# Mutating a minibinder against a pentatricopeptide repeat protein

The target was a pentatricopeptide repeat-containing protein from Fagaceae.

Target sequence: MSELERQEEFALAVKVFKVIRKQDWYRPDAYLYKDLIISLAKCQKMDDAMQLWEDMRKENLFPDSQTYTEMIRGFLRQGSPADAMNIYEDMMKSPEPPEELPFRILLKGLLPHPLLRNRVKQDFEELFPERHVYDPPEEIFGLR

Starting binder: NKSLKEEKKKFLEILEIVLEVLERVEGSSELIKELKKAANIISKSDDTDIIKKIITSALDKFFAFVLKKFNNQ

Structure prediction before any mutation:
Amino acid sequence: MSELERQEEFALAVKVFKVIRKQDWYRPDAYLYKDLIISLAKCQKMDDAMQLWEDMRKENLFPDSQTYTEMIRGFLRQGSPADAMNIYEDMMKSPEPPEELPFRILLKGLLPHPLLRNRVKQDFEELFPERHVYDPPEEIFGLR
Amino acid sequence: NKSLKEEKKKFLEILEIVLEVLERVEGSSELIKELKKAANIISKSDDTDIIKKIITSALDKFFAFVLKKFNNQ
Repeated sequence: MSELERQEEFALAVKVFKVIRKQDWYRPDAYLYKDLIISLAKCQKMDDAMQLWEDMRKENLFPDSQTYTEMIRGFLRQGSPADAMNIYEDMMKSPEPPEELPFRILLKGLLPHPLLRNRVKQDFEELFPERHVYDPPEEIFGLR
Repeated sequence: NKSLKEEKKKFLEILEIVLEVLERVEGSSELIKELKKAANIISKSDDTDIIKKIITSALDKFFAFVLKKFNNQ
């Protein structure tokens, strides 16, 4: 199966989802939202991913760490650090404690944005005091 | 809408869209058979709650199938 054919099949499923989510009788679960949001973000469909994100939140379903990570990664790849920071701020307000990976993705993606990066670095060092963050121009390998 | 006939028509139209999509998806023949059975049951039922349960189950299976296929490369 070709990558183009795979993308076309997924796009059709997303179109079906957009139609049926308006129905008051259909309540997608958190796993379906997560899978759709993550898949959309990996395909760089960030507007669609945000729409589903907002729908998920309106239904009082909460993203997990993988969902935050992939949304942050998607916005950074798109060159939208302000949007990535909005996802980050939502993560920091979550009642569940944040995990390490979204910070590492964000700190790498914010290398061109030192003021934003320093804010995230400060939060990361406070939450994970035994971890160290490499500063540029050091090898990227050590950021894990 | 307000009449059972109108609601049935809407649910069956949704299933028809799903079936048309599935015919473009490789490896879907078993799911297509299942959803055609669901459409037949819906067309003969007079209970809106049963119809909603059947269509919801069908949609969940559709999304699970396509997403599993999309994520399995």

All structures and effects described here were computed predictions and may not reflect real binding.

1. After V21->I, the binder was predicted to hold the target more tightly than the starting design did. Both side chains rested against target L12 from helix 1, and isoleucine's extra carbon may have filled that hydrophobic contact better. Binder F70 also gained target Q7, although binder F62 left target V16 and binder K69 lost its salt bridge to target E9. This mutant became the template, the best design so far and the basis for further mutations.

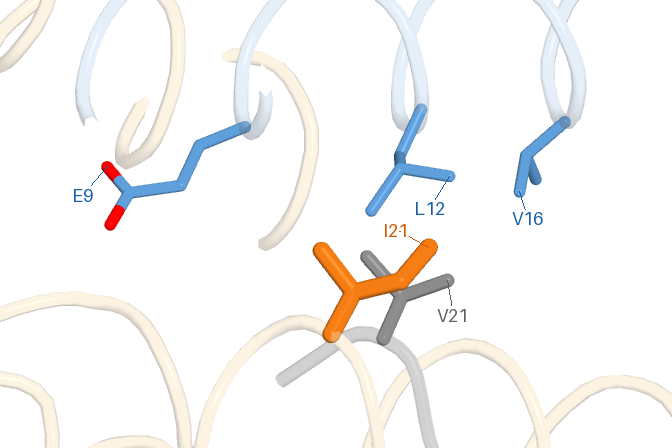
V21->I beside target E9, L12 and V16, with the old side chain gray, the new one orange and target residues blue. Each close-up shows one of several predicted models, with close polar atoms joined by dashes; a bond that most other predictions lack is treated as absent in the text.

2. With S57->A, predicted binding stayed put. Neither residue made steady contact with the target from this spot in helix 3, and the template kept serine.

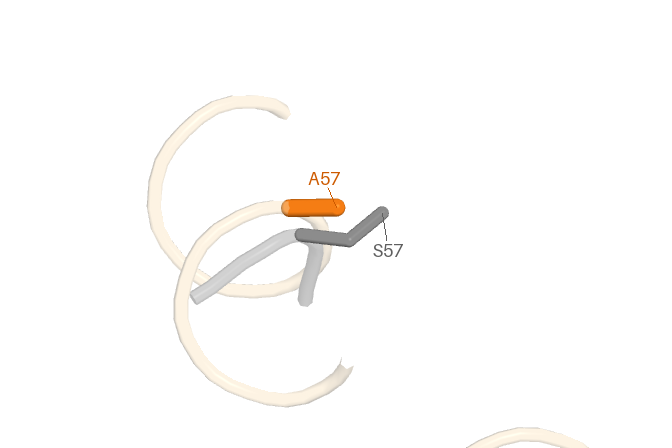
S57->A, with no target residue close enough to draw.

3. The F70->W mutant lost predicted affinity. Near the end of helix 3, phenylalanine lay against target R6, Q7, F10, S39 and C43. Tryptophan kept all but S39, while binder L67 lost target F10. The larger ring may have fitted awkwardly, and it was not retained.

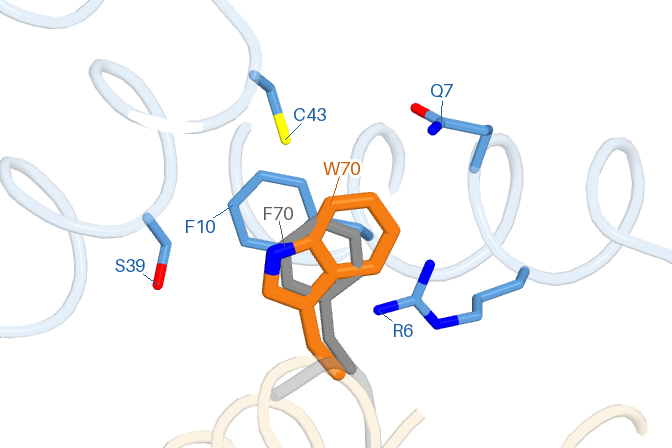
F70->W among target R6, Q7, F10, S39 and C43.

4. For F70->N, binding was expected to be far weaker than the template's. Asparagine touched only target F10 and lost the backbone hydrogen bond to target R6. Distant contacts with target W25 and Y26 also lapsed, suggesting that a small polar residue here unsettled the wider interface. The template stood.

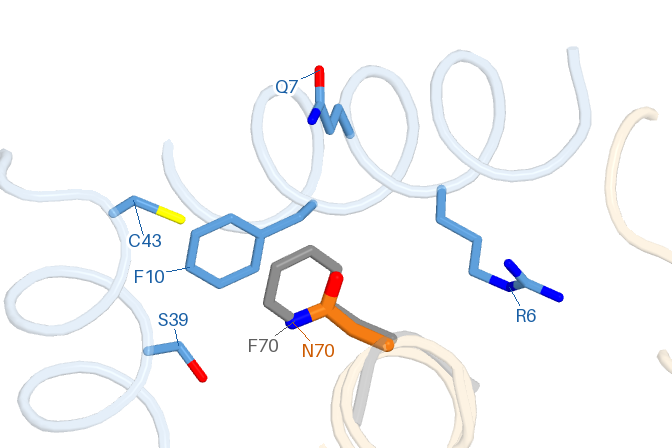
F70->N among target R6, Q7, F10, S39 and C43.

5. After K10->H, the modelled binder held on about as tightly as the template. A hydrogen bond from helix 1 to target Q23 dwindled to a glancing contact, so that bond probably contributed little. Lysine stayed.

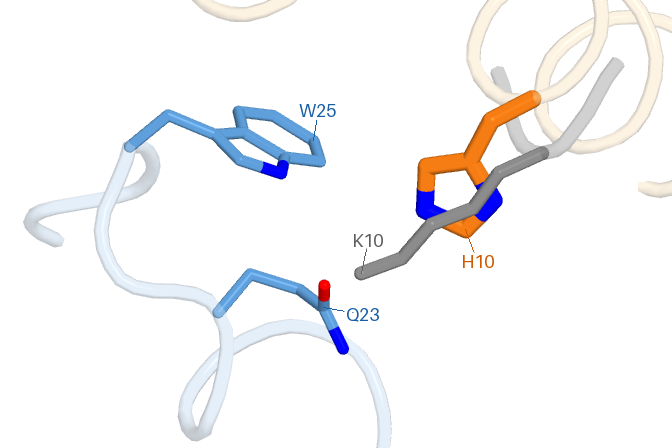
K10->H near target Q23 and W25.

6. With I17->F, F70->L and N71->L together, predicted binding fell sharply. In the template, binder I17 grazed target V16, binder F70 covered the patch around target F10, and binder N71 hydrogen-bonded to target S39. The mutant could not be placed reliably on the target and was dropped, with no single mutation identifiable as the cause.

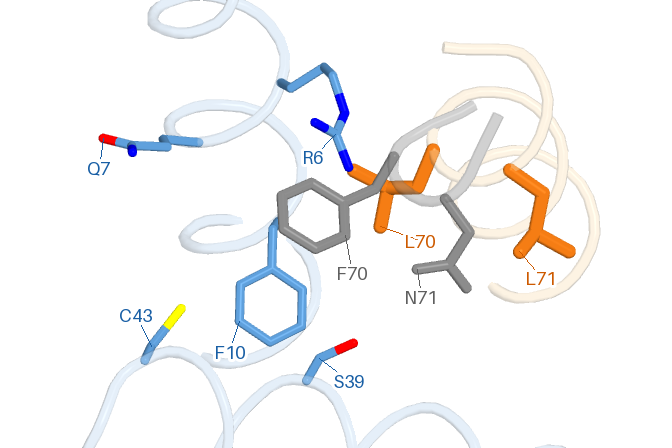
F70->L and N71->L beside target R6, Q7, F10, S39 and C43.

7. The L59->I mutant was predicted to lose affinity. Both isomers touched target I20, W25 and Y26 from helix 3, but binder F63 lost target Y26, while binder Q73 gained target R6. Branching closer to the backbone may have disturbed neighbouring packing. Leucine was kept.

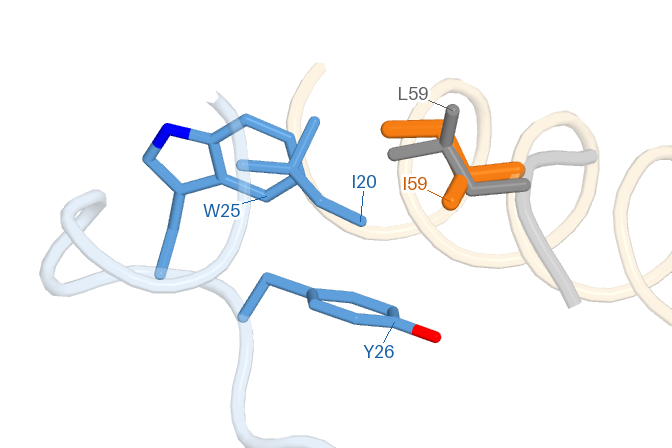
L59->I against target I20, W25 and Y26.

8. For I55->F, D60->M and F70->V combined, expected binding was much weaker than the template's. The mutations altered a contact with target W25, removed the carboxylate that hydrogen-bonded to target Y26, and shrank the side chain facing target F10. No dependable binding arrangement emerged to explain the loss, and none was carried forward.

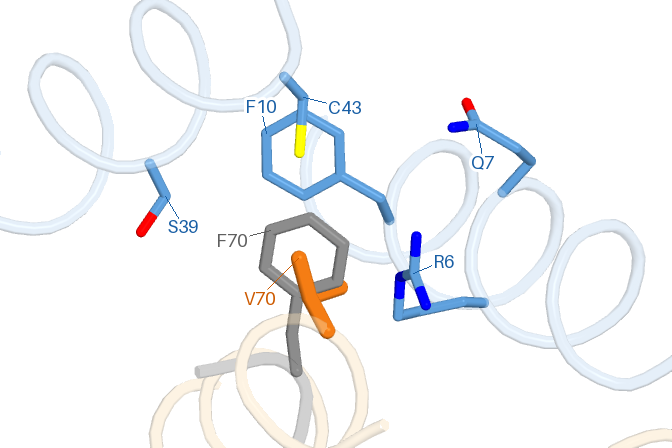
F70->V beside target R6, Q7, F10, S39 and C43.

9. After F63->Y, the binder was predicted to hold on far more loosely. From helix 3, phenylalanine sat among target A13, V16, F17, Y26 and L32. Tyrosine hydrogen-bonded to the backbone of target A13 and F17 and reached I20, but lost V16 and Y26; binder V66 also left target A13. Fitting a hydroxyl into this hydrophobic pocket probably cost more than the new bonds repaid. Phenylalanine stayed.

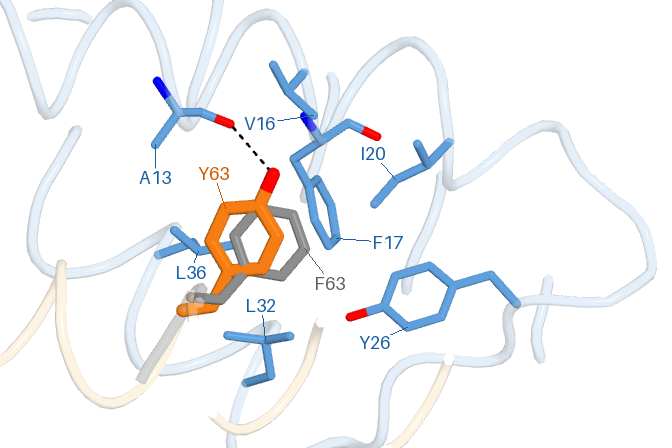
F63->Y among target A13, V16, F17, I20, Y26, L32 and L36.

10. With R24->S, computed binding went down steeply. Arginine in helix 1 had formed a salt bridge with target E8, whereas serine only brushed target E9. This acidic patch seemed to favor a long, positive side chain, and the template retained it.

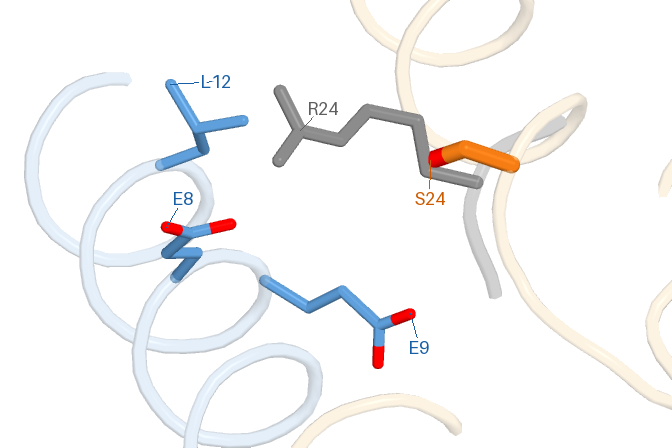
R24->S near target E8, E9 and L12.

11. The V18->W mutant suffered a large loss of predicted affinity. Valine in helix 1 had only grazed target V16. Tryptophan may have been too bulky there, but the model gave no reliable complex to confirm this. The mutant was set aside.

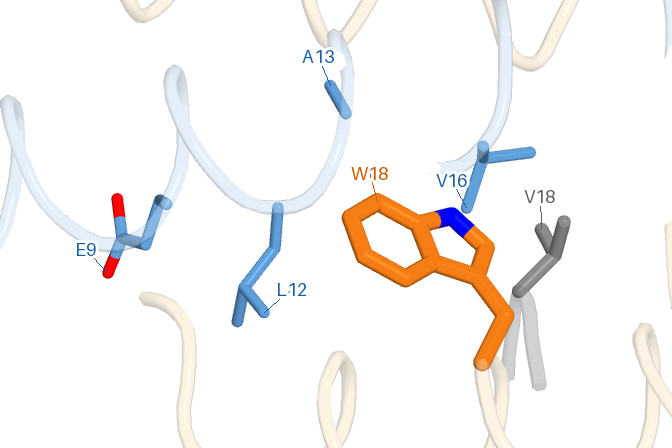
V18->W laid onto the earlier design's pose, near target E9, L12, A13 and V16.

12. For I17->M, binding was expected to be weaker than the template's. Methionine made fuller contact with target V16, binder F62 regained that same residue, and binder K69 recovered its salt bridge to target E9. Binder F63 lost target Y26, but overall the contacts did not clearly explain the decline. Isoleucine remained.

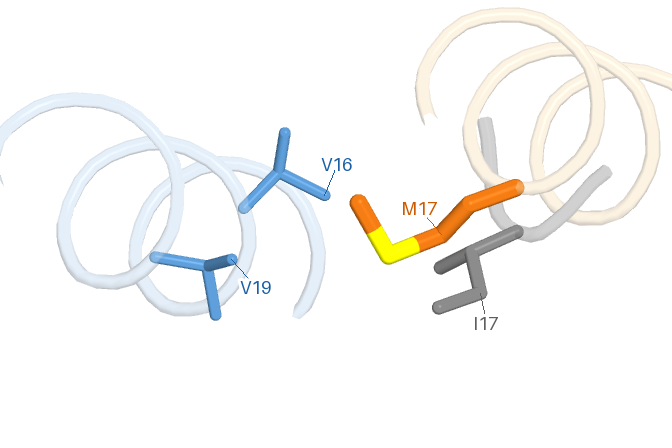
I17->M beside target V16 and V19.

13. After L67->Y, F70->V and Q73->A, the predicted hold was far looser than the template's. Binder L67 had touched target F10, D35 and L36, next to binder F70, while terminal Q73 had no steady partner. Tyrosine might have crowded the site, but the mutant's placement was uncertain and the effects inseparable. It was discarded.

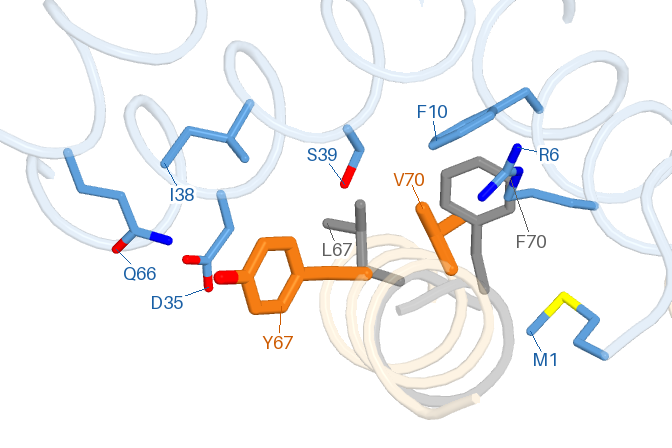
F70->V and L67->Y near target M1, R6, F10, D35, I38, S39 and Q66.

14. With K52->W, T56->F and F63->Y, predicted binding dropped greatly. Large rings replaced the residues lying against target W25 and Y26, and no trustworthy complex resulted. F63->Y had been damaging alone and might have sufficed, so the other mutations could not be judged. The template was unchanged.

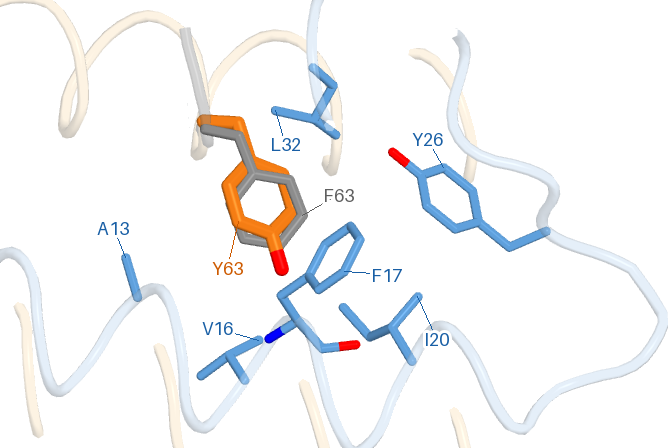
F63->Y among target A13, V16, F17, I20, Y26 and L32.

15. The I17->Q mutant lost affinity in the model. Glutamine found no steady partner, binder I14 and L59 lost target W25, and L59 also lost target Y26. The contacts of binder F62 and K69 returned, as with methionine, again without a net benefit. Isoleucine, which was kept, may have supported the binder's helices better than either flexible replacement.

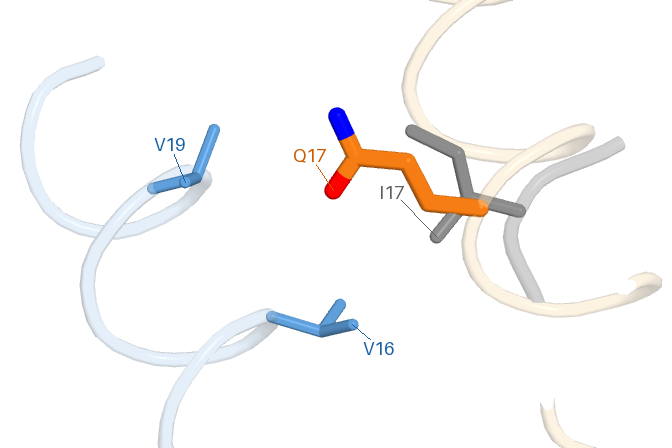
I17->Q beside target V16 and V19.

16. For L67->I, binding was expected to be stronger than the template's. Isoleucine in helix 3 kept target D35 and L36 but gave up F10, while binder R24 gained contact with target E9. Its shape may have suited the site better, though the contacts offered no clear explanation. This mutant became the template.

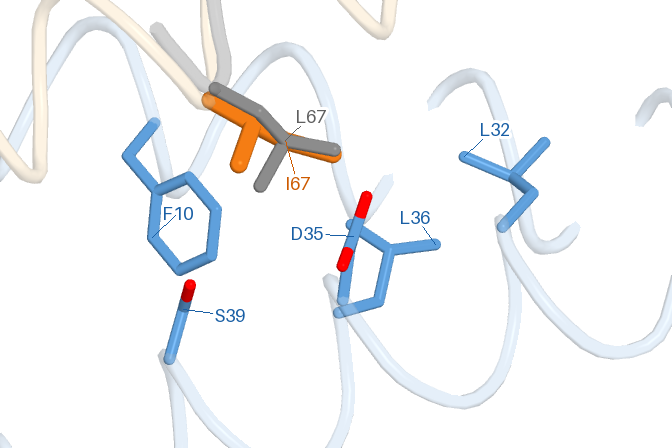
L67->I near target F10, L32, D35, L36 and S39.

17. After I14->K, F63->A and V66->A, the binder was predicted to hold on much more loosely. These mutations put a charge beside target W25, removed the ring from the pocket around target F17, and shortened a side chain touching target A13. Lost hydrophobic packing was a plausible cause, though no reliable complex showed it. None was kept.

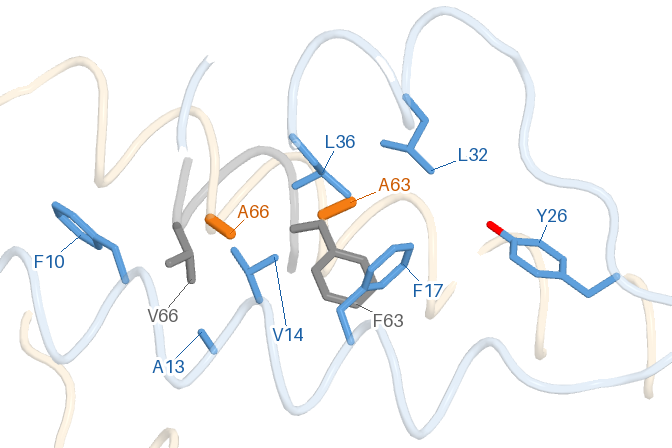
F63->A and V66->A near target F10, A13, V14, F17, Y26, L32 and L36.

18. With V25->L, F70->V and Q73->N, predicted binding went up. In the loop after helix 1, leucine reached target M1 and R6 as well as valine's partner, E9. Binder R24 formed a salt bridge with target E9, and binder E26 hydrogen-bonded to the backbone of target M1. Binder V70 kept only target Q7 and F10, and binder N73 lost glutamine's faint contacts. Gains around the loop may have offset the missing ring, but no mutation was tested alone. All three were carried forward.

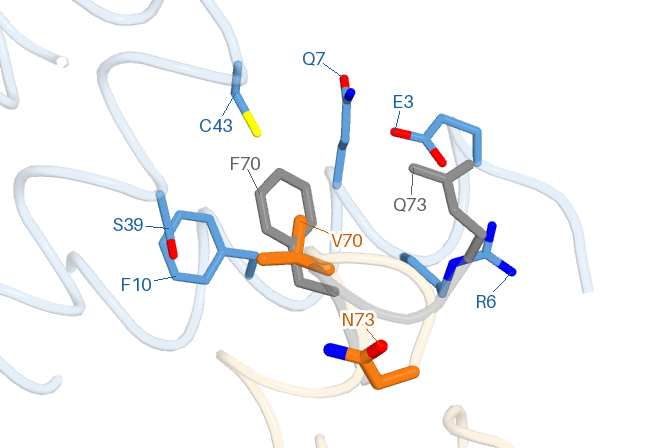
F70->V and Q73->N near target E3, R6, Q7, F10, S39 and C43.

The last mutant was the best overall, carrying V21->I, V25->L, L67->I, F70->V and Q73->N. Its interface was modelled confidently, and its predicted binding was far stronger than the starting design's.

Final binder: NKSLKEEKKKFLEILEIVLEILERLEGSSELIKELKKAANIISKSDDTDIIKKIITSALDKFFAFVIKKVNNN

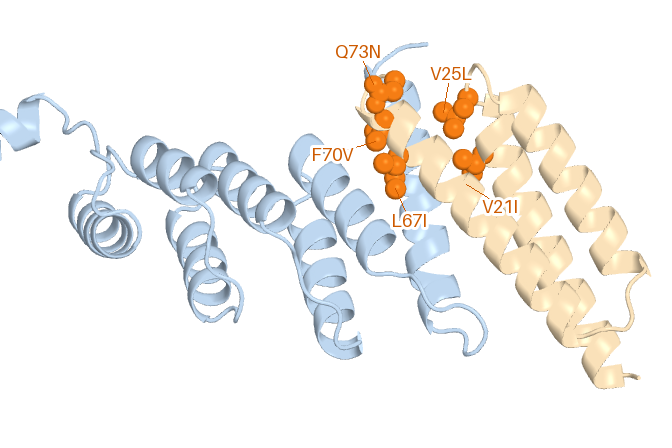
The final complex, with the target pale blue, the binder pale orange and side chains that differ from the start as orange spheres.

Against this target, the predictions favored a hydrophobic face centred on binder F63, in the pocket around target F17, and binder L59, against target I20, W25 and Y26. Binder F11, I14, K52 and I55 also met target W25, and binder T56 and D60 met target Y26, though none was mutated alone. Isoleucine was preferred at binder positions 17, 21 and 67, and arginine at 24, facing the target's glutamates. Position 70 favored phenylalanine over tryptophan or asparagine, with valine succeeding only alongside binder L25 and N73. The changes to avoid were a hydroxyl on the ring at 63, branching near the backbone at 59, great bulk at 18 and a short, neutral side chain at 24.